# A nanobody against an HD-GYP domain: interface changes from CDR1 to CDR3

Asp33 is the residue to look at first on this target. It is an acid on a helix, with greasy Ile36, Ala37 and Met40 close by, so a binder has to satisfy a charge and cover an oily patch at the same time. The target is an HD-GYP domain-containing protein from Pseudomonadota; domains of this family typically break down the bacterial signal cyclic di-GMP.

Every pose and every verdict below is a structure prediction model's opinion of the interface, and nothing here was measured at the bench.

Target: MQDLSDFSASRRYTEALAVALHERDPYTSLHCDRVIALSMELGAACDLPGNELAMLAVSASFHDIGKIGIPDYVLRKPGGFTPDEWEIMKTHPARGERILRATMLPDAGMIGTVVRHHHEQFDGSGYPDGLAQHDIPLMSRILSVADSYDAMASSRVYHRKRTHDEVLAVMQTEVNRKFDPAVFEQFARVIERSASRTQ

The binder is a nanobody, numbered sequentially along the chain rather than by an antibody scheme.

Starting nanobody: QVQLQESGGGLVQPGGSLRLSCTASESGSTLFMMGWYRQISGKERELVARILLSVDKTDYSDSVKGRFTITRDNTKNTVYLQMNSLKRGDTAVYYCNAFRTKNGIVTDIWGQGTQVTVSS

Predicted structure:
């Protein structure tokens, strides 16, 4: 049973680590803000109770914390990873889990698990463990959709950002492969009225 | 820095009502979820009620459903817990809790707690 004073200190140290990551990768701060907002709306639409919404918010905030352990030549590369570089980048979910489990955050075990699996794909072709379908924690399936939307909405194609409709069209092609169809159905409804909707 | 100010606790007879309020010291634009926990003497702190501010989705523990109602005012700075049909088992310290995001980091903030005592 954690003491409230230990709780506060652990949270401060974890926040400092997240700030350090954001200094190395300036997109991470704004990305996390948008992923938190999307995940909350989607989690509510998927009927998560309030304590699980709280765990999802923290999981979304720290989903990329494991990138602290990724070397600069991979982390800062603008794209075009070699297979070896991809293997290095794929370690960040497990690294994130290890960091989070070392904290005294409330529910650190569950939050770590959610973060570990946020790159699993519904058909089992994801990482790190190759979990499929409902073996993937629901919160990880939710986080995957929110993370993917933000990543696609923020990236450039042909020297411009994708429109909202372009992003959804791409994501629709990944339903049942990458995305849980039930979660994506809720997302497609929710995103239309969301402040986080891209133009 | 965000601080939570709680009020409305006190002594009440079984079957009575109380209304707790919690006001955040900062604009609600960075807050996304607010709620109430309670700590019954000798037990762990437990969720009572929570509201997700973006969509006004509420959630209640089974022990208070139908008796307690969480609401917020339109400014999003204040939430209320209306507690009706109070039972002796509702005696606890009630804590306001809020979640905010800043620069990609989620923090939760706790009030100091307000005592609710249900006794004859």
């Amino acid at each position: 049973m954690q003491d409230l004073s230990d709780f506060s200190a652990s949270r401060r140290y974890t926040e400092a680590l997240a700030v350090a990551l954001h200094e190395r990768d300036p997109y991470t701060s704004l990305h996390c803000d948008r992923v938190i907002a999307l995940s909350m709306e989607l989690g509510a639409a998927c009927d998560l109770p309030g304590n699980e919404l709280a765990m999802l918010a923290v999981s979304a905030s720290f989903h990329d914390i494991g990138k602290i352990g990724i070397p600069d030549y991979v982390l800062r590369k603008p794209g075009g990873f070699t297979p070896d570089e991809w293997e290095i980048m794929k370690t960040h979910p497990a690294r994130g889990e290890r960091i989070l489990r070392a904290t005294m955050l409330p529910d650190a075990g569950m939050i770590g698990t959610v973060v570990r699996h946020h790159h699993e794909q519904f058909d089992g072709s994801g990482y790190p463990d190759g979990l499929a379908q409902h073996d993937i924690p629901l919160m990880s399936r939710i986080l995957s959709v929110a993370d993917s939307y933000d990543a696609m909405a923020s990236s450039r194609v042909y020297h411009r950002k994708r429109t909202h409709d372009e992003v959804l069209a791409v994501m629709q092609t990944e339903v049942n492969r990458k995305f849980d169809p039930a979660v994506f159905e809720q997302f497609a409804r929710v995103i239309e009225r969301s402040a986080s909707r891209t133009q | 820095q965000v601080q939570l100010q709680e009020s409305g606790g006190g002594l009440v007879q079984p079957g009575g009502s109380l209304r707790l309020s919690c006001t955040a010291s900062e604009s609600g634009s960075t807050l996304f979820m607010m709620g109430w926990y309670r700590q019954i003497s000798g037990k762990e702190r437990e969720l009572v009620a929570r509201i997700l501010l973006s969509v006004d989705k509420t959630d209640y523990s089974d022990s208070v459903k139908g008796r307690f109602t969480i609401t917020r005012d339109n400014t999003k700075n204040t939430v209320y817990l209306q507690m009706n049909s109070l039972k002796r088992g509702d005696t606890a310290v009630y804590y306001c809790n809020a979640f905010r995001t800043k620069n990609g980091i989620v923090t939760d903030i706790w009030g100091q707690g307000t005592q609710v005592t249900v006794s004859s």

In the starting model, the binder's Phe32 and Met33 (CDR1) cover Met40, Leu53, Ala54 and Ala57 of the target. CDR2 works around Ala44 to Gly50, and CDR3 runs along the helices carrying Arg11, Glu15, Asp33 and Ile36. This is the first reference. Each design below is compared with the reference of the moment.

## p.Asn103Gly with p.Asp108Ser

Both changes are in CDR3. Asn103 uses its backbone to hydrogen-bond the target's His22 and Ser29, while Asp108 forms a salt bridge with Arg11.

From what the model says, p.Asn103Gly with p.Asp108Ser likely enhances binding, so this pair becomes the reference. Gly103 now makes its backbone hydrogen bond to Asp33, Ser108 only grazes Arg11, and Val106 loses a backbone bond to Ser61. The contact list looks thinner, so it doesn't explain the gain, and the two changes can't be separated.

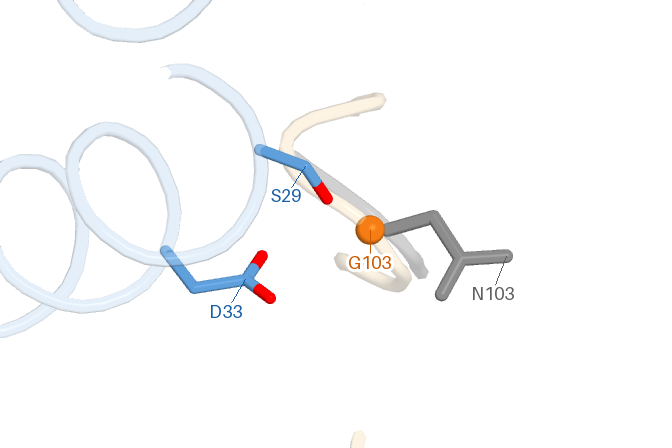
Close-up of p.Asn103Gly near the target's Ser29 and Asp33, with the old side chain in gray, the new one in orange and target residues in blue. These views use one predicted model apiece and draw its polar contacts as dashes; the text goes by what most predictions agree on, which may be fewer bonds.

## p.Phe99Gln

Phe99, in CDR3, rests its aromatic ring against the target's Ala54. The change puts a polar amide there.

Carrying p.Phe99Gln, the binder is predicted to attach to the target less firmly, and the reference stays. Gln99 finds no lasting contact. Nearby, Met33 lets go of Ala54, Val106 lets go of Ile36, and Gly103 loses its bond to Asp33, though Ser54 gains contact with Glu41. A polar side chain is probably a poor substitute for a greasy one against alanine.

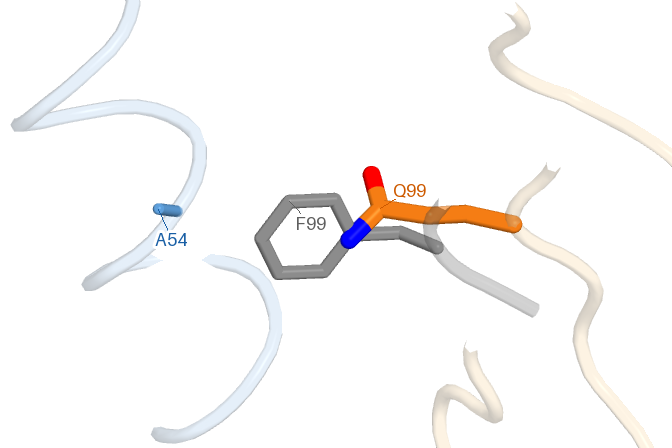
Close-up of p.Phe99Gln beside the target's Ala54.

## p.Asp59His

Asp59 is in CDR2, and its side chain hydrogen-bonds the backbone of the target's Gly50.

The short version for p.Asp59His: likely worse binding, by the model's reckoning. The reference is unchanged. His59 lies against Pro49 and Gly50 but no longer makes that hydrogen bond. Leu47 picks up contact with Gly50 and Val106 regains its backbone bond to Ser61, which doesn't seem to compensate. Losing the acid's hydrogen bond is the likeliest cost.

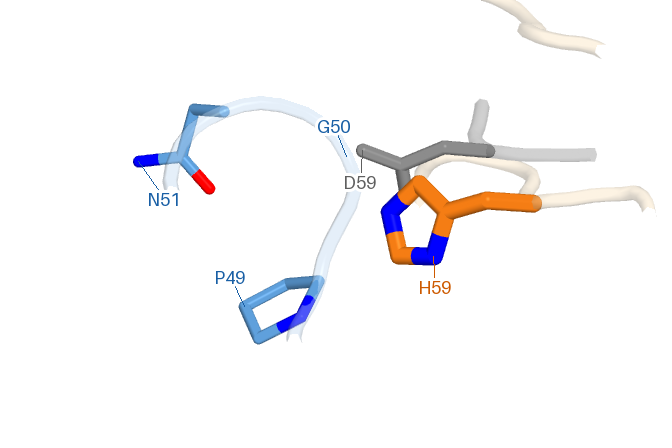
Close-up of p.Asp59His by the target's Pro49, Gly50 and Asn51.

## p.Gly103His with p.Gly104Thr

These neighbouring CDR3 glycines both use their backbones to hydrogen-bond Asp33, and Gly104 also reaches Ser61. The changes give each of them a side chain.

From what the model says, p.Gly103His with p.Gly104Thr likely diminishes binding, and by a wide margin. The reference stands. The model can't settle on where either new residue goes, so there are no new contacts to read. Added bulk in a tight stretch is a reasonable suspicion, but which residue does the damage is unknown.

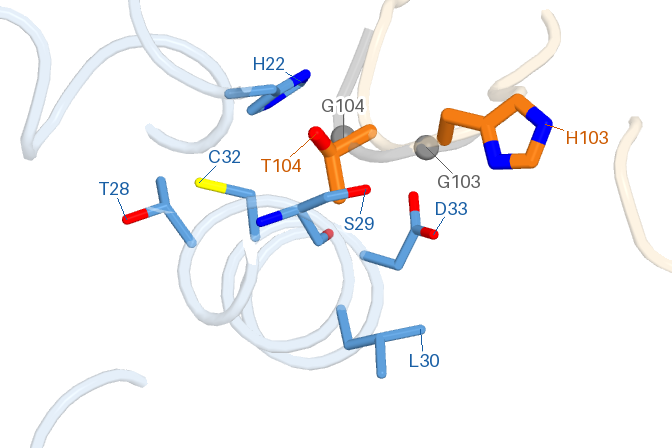
Close-up of p.Gly103His and p.Gly104Thr laid onto the earlier design's pose, near the target's His22, Ser29 and Asp33.

## p.Ser54Thr

Ser54, in CDR2, sits at the edge of the interface and makes only light contact with the target's Glu41. Threonine keeps the hydroxyl and adds a methyl.

Carrying p.Ser54Thr, the binder is expected to attach to the target less firmly, so the reference holds. Thr54 touches Glu41 just as lightly as serine did. The contacts don't explain the drop.

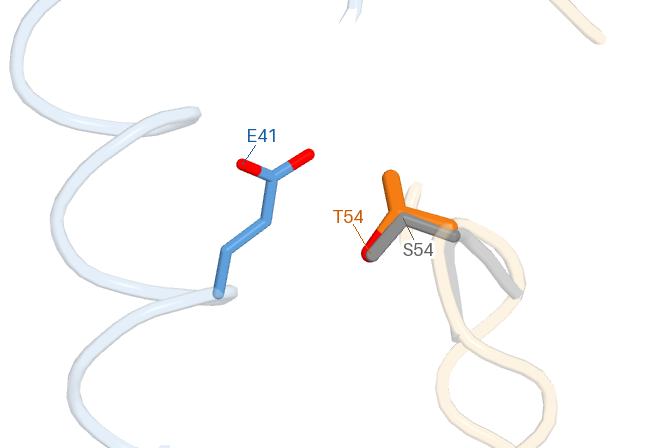
Close-up of p.Ser54Thr near the target's Glu41.

## p.Phe32Tyr

Phe32, in CDR1, sits against the target's Met40 and Ala57. Tyrosine keeps the ring and adds a hydroxyl.

The short version for p.Phe32Tyr: likely much worse binding, as modelled. The reference stays put. The model no longer places residue 32 with any certainty. The likely trouble is a polar group arriving in an oily spot.

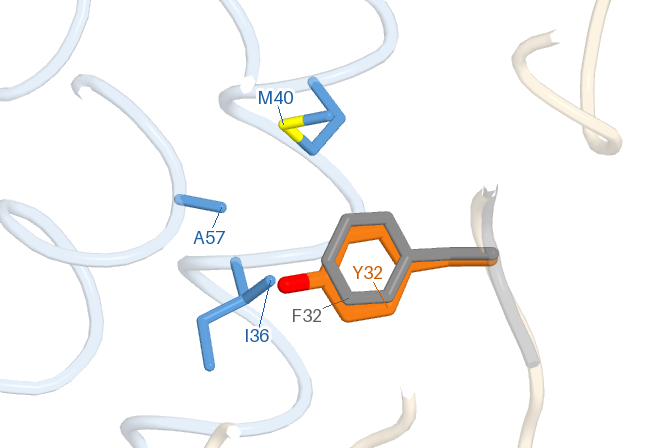
Close-up of p.Phe32Tyr among the target's Ile36, Met40 and Ala57.

## p.Ile105Thr

Ile105, in CDR3, lies over Glu15 and Ala18 on a target helix. Threonine is similar in shape but more polar.

From what the model says, p.Ile105Thr likely diminishes binding, and severely. The reference is kept. Thr105 has no trustworthy position in the model. Reduced greasy character is the plausible reason.

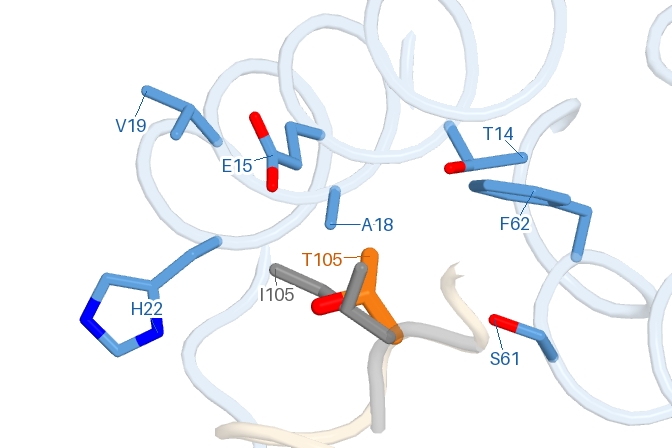
Close-up of p.Ile105Thr near the target's Glu15, Ala18 and His22.

## p.Val55Pro with p.Thr107Val

Val55 in CDR2 brushes the target's Glu41 and Ala44. Thr107 in CDR3 sits against Glu15.

Carrying p.Val55Pro with p.Thr107Val, the binder is predicted to attach to the target far less firmly, and the reference remains. Pro55 actually sits closer on Glu41 and Ala44, but Val107 merely skims Arg11. Thr101 swaps its hydrogen bond to Asp33 for contact with Ile36, and both Met33 and Phe99 lose Ala54. Those losses fit the poor result, though the pair leaves open which change causes them.

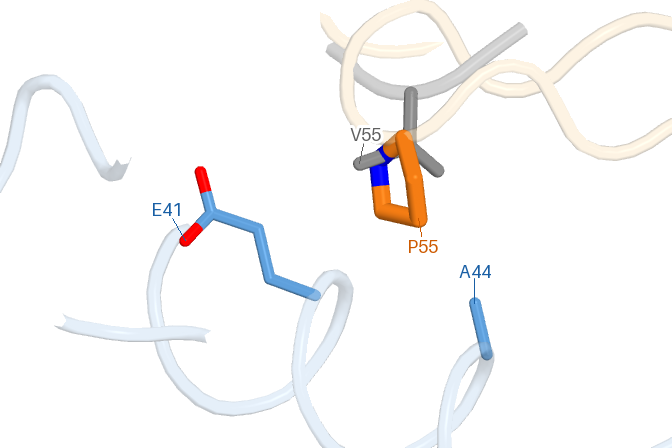
Close-up of p.Val55Pro near the target's Glu41 and Ala44.

## p.Ser54Arg

This is the CDR2 edge position again, where Ser54 lightly meets Glu41. Arginine brings length and a positive charge.

The short version for p.Ser54Arg: likely no change, according to the prediction. The reference therefore stays as it was. Arg54 forms a salt bridge with Glu41 and hydrogen-bonds Ser196, yet these extra contacts bring no predicted gain. Perhaps the charge pair is too exposed to water to add much.

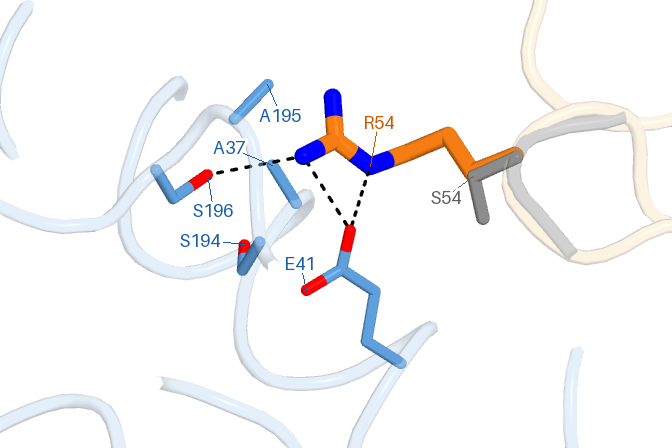
Close-up of p.Ser54Arg with the target's Glu41 and Ser196.

## p.Phe32Leu

Phe32 still covers Met40 and Ala57 in the reference. Leucine is smaller and has no ring, but is just as oily.

From what the model says, p.Phe32Leu likely enhances binding, and it becomes part of the reference. Leu32 nestles against Ile36 and Met40. Met33 gains Met40, Phe99 gains Ala57 and Ser54 gains Glu41. In exchange, Arg50 and Asp59 lose their hydrogen bonds to Gly50's backbone, and Lys57 loses its salt bridge with Asp47. A compact aliphatic side chain probably suits this patch better than a ring.

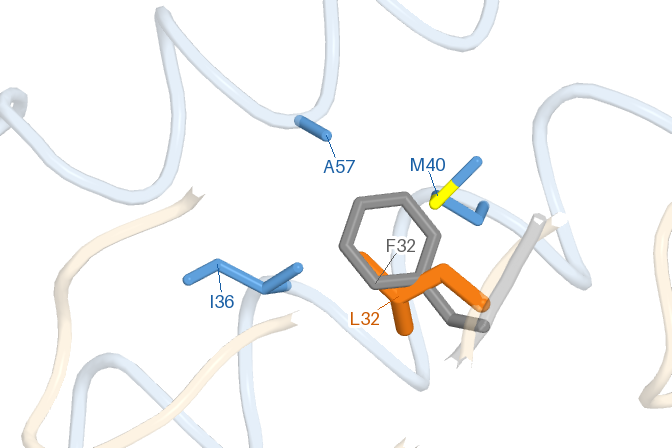
Close-up of p.Phe32Leu near the target's Ile36, Met40 and Ala57.

## p.Leu32Asp

Leu32 now touches Ile36 and Met40. The change places a negative charge there.

Carrying p.Leu32Asp, the binder is predicted to attach to the target much less firmly, so Leu32 stays in the reference. Asp32 keeps only Met40. Lys57 recovers its salt bridge with Asp47 and Asp59 its bond to Gly50, while Tyr37 loses a hydrogen bond to Asp3, Lys57 one to Leu48's backbone, and Phe99 its contact with Ala57. A charge buried against oily side chains is the likely problem.

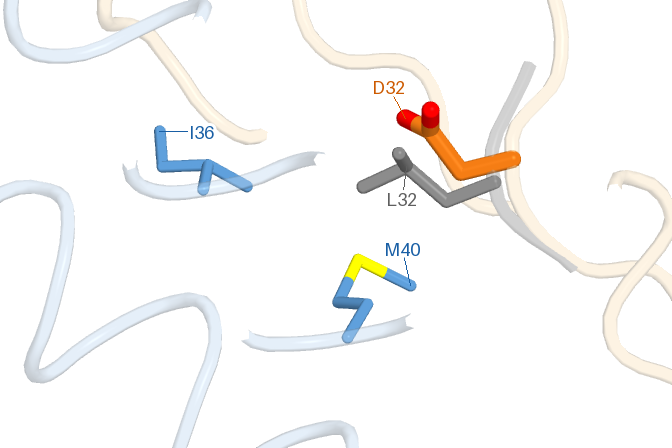
Close-up of p.Leu32Asp against the target's Ile36 and Met40.

## p.Thr101Arg with p.Val106Met

Both are in CDR3. Thr101 hydrogen-bonds Asp33 and leans on Ile36; Val106 covers Ile36 and Ala57.

The short version for p.Thr101Arg with p.Val106Met: likely much worse binding, in the model's view. The reference is untouched. Neither new side chain gets a dependable position. Both are larger than what they replace, so crowding is a fair guess, but the blame can't be divided.

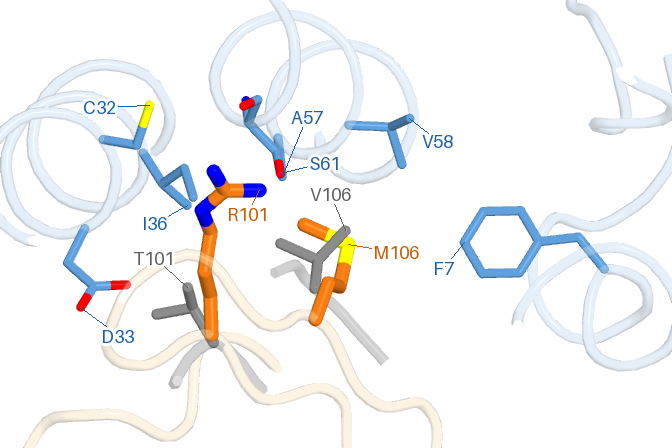
Close-up of p.Thr101Arg and p.Val106Met laid onto the earlier design's pose, near the target's Asp33, Ile36 and Ala57.

## p.Ser54Asp

In the current reference, Ser54 sits against the target's Glu41. The change makes it an acid.

From what the model says, p.Ser54Asp likely diminishes binding, and the reference is retained. Asp54 ends up near Glu41 with the same negative charge, so repulsion is the natural inference. Leu52 also loses Met40, and Trp110 loses Ser5.

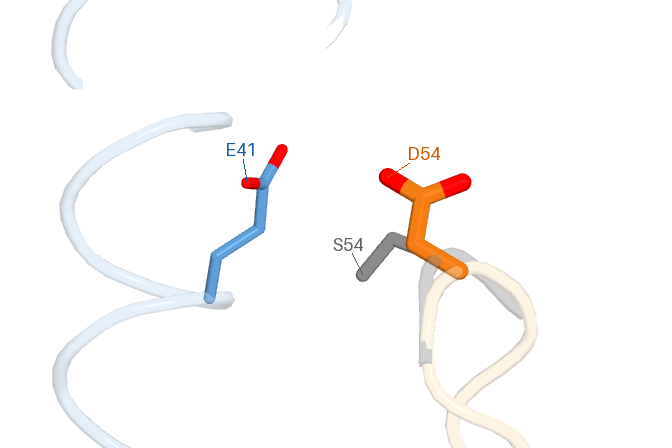
Close-up of p.Ser54Asp facing the target's Glu41.

## p.Arg50Lys

Arg50, in CDR2, lies against the target's Gly50. Lysine keeps the positive charge.

Carrying p.Arg50Lys, the binder is expected to attach to the target less firmly, leaving the reference in place. Lys50 forms a salt bridge with Asp3, and Asp59 regains its hydrogen bond to Gly50's backbone, while Thr101 loses Ile36. On contacts alone this looks like a fair trade, so the drop isn't really explained.

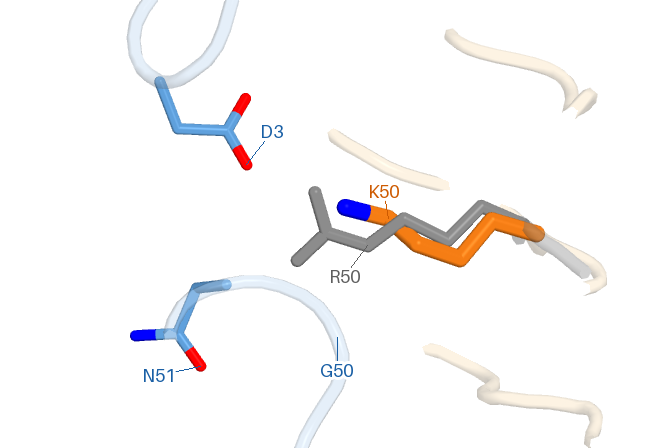
Close-up of p.Arg50Lys near the target's Asp3, Gly50 and Asn51.

## p.Thr30Ile

Thr30, in CDR1, has no lasting contact with the target. Isoleucine is larger and oily.

The short version for p.Thr30Ile: likely better binding, on the model's prediction, and the reference now includes it. Ile30 lies against the target's Asp33. The added contact surface probably helps, even though the partner is an acid.

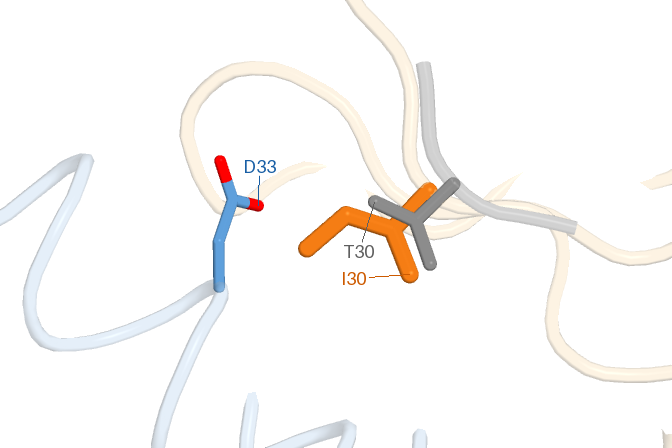
Close-up of p.Thr30Ile beside the target's Asp33.

## p.Phe99Trp

Phe99 now covers both Ala54 and Ala57. Tryptophan is also aromatic, but bigger.

From what the model says, p.Phe99Trp likely diminishes binding, so phenylalanine stays in the reference. Trp99 keeps Ala54 but trades Ala57 for Val58, and framework Tyr37 loses its contacts with Asp3 and Ser5. The larger ring may not fit without shifting its surroundings.

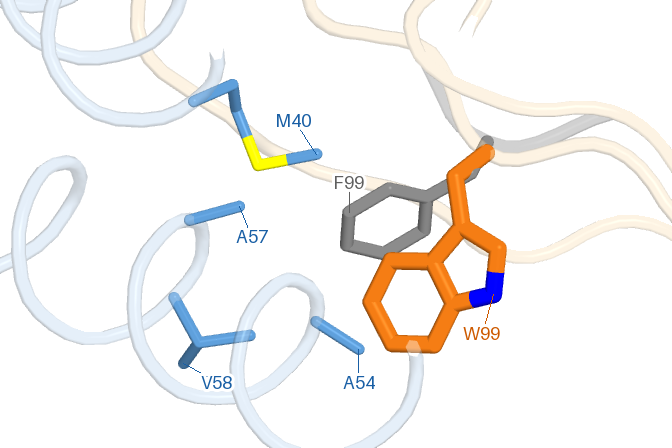
Close-up of p.Phe99Trp among the target's Ala54, Ala57 and Val58.

## p.Gly103Ser with p.Thr107Ser

Gly103 makes its backbone hydrogen bond to Asp33, and Thr107 rests on Arg11. Both become serine.

Carrying p.Gly103Ser with p.Thr107Ser, the binder is predicted to attach to the target with equal firmness, and the reference isn't replaced. Ser103's backbone bonds His22 as well as Asp33, Ser107 has only a faint contact with Arg11, and Tyr37 no longer rests on Ser5. Small side chains seem tolerable here, at least as a pair.

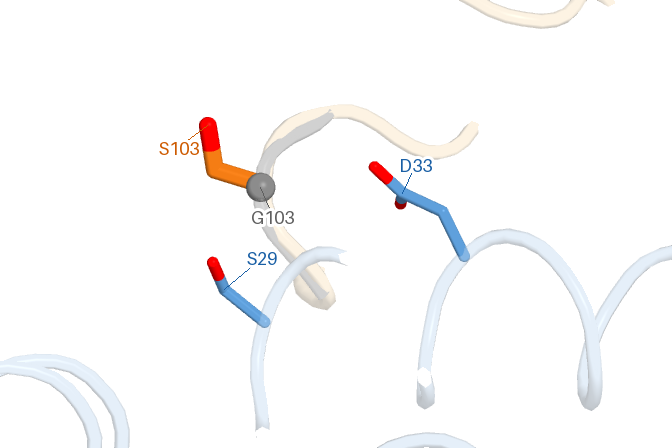
Close-up of p.Gly103Ser near the target's Ser29 and Asp33.

## The design that comes out on top

The best design overall is the reference carrying p.Thr30Ile, p.Phe32Leu, p.Asn103Gly and p.Asp108Ser. It is predicted to bind far better than the start, with a confidently modelled interface.

Final nanobody: QVQLQESGGGLVQPGGSLRLSCTASESGSILLMMGWYRQISGKERELVARILLSVDKTDYSDSVKGRFTITRDNTKNTVYLQMNSLKRGDTAVYYCNAFRTKGGIVTSIWGQGTQVTVSS

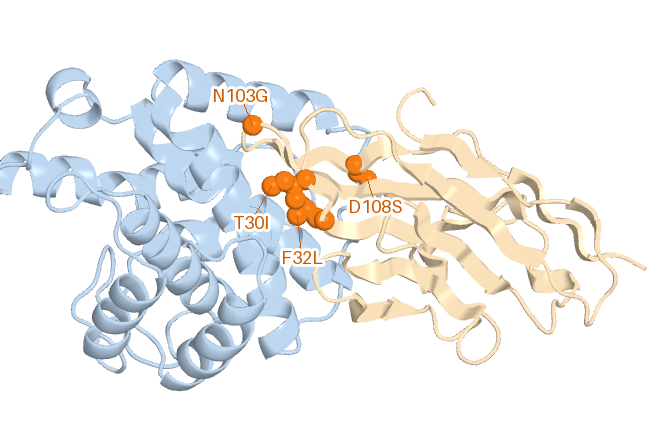
The whole final complex, with the target in pale blue, the binder in pale orange and the side chains that differ from the start as orange spheres.

## What this target wants from a binder

The predictions favor an oily centre. Position 32 needs a compact aliphatic side chain facing Ile36 and Met40: leucine beats phenylalanine, while tyrosine and aspartate are both heavily penalized. Position 99 favors phenylalanine over glutamine or tryptophan, and 105 wants isoleucine rather than threonine. At 30, isoleucine is preferred to threonine.

Around Asp33, the model favors a slim CDR3. Glycine at 103 arrives in a winning pair and serine in a neutral one, while the bulky pairs at 103/104 and 101/106 fail badly, without showing which member is at fault.

In CDR2, keep Asp59 and Arg50, since histidine and lysine respectively look worse. At 54, facing Glu41, serine is sufficient: arginine adds contacts without benefit, and threonine and aspartate both lose ground. Above all, avoid putting polar or charged groups against the Ile36 and Met40 patch, and don't judge a change by its number of contacts alone.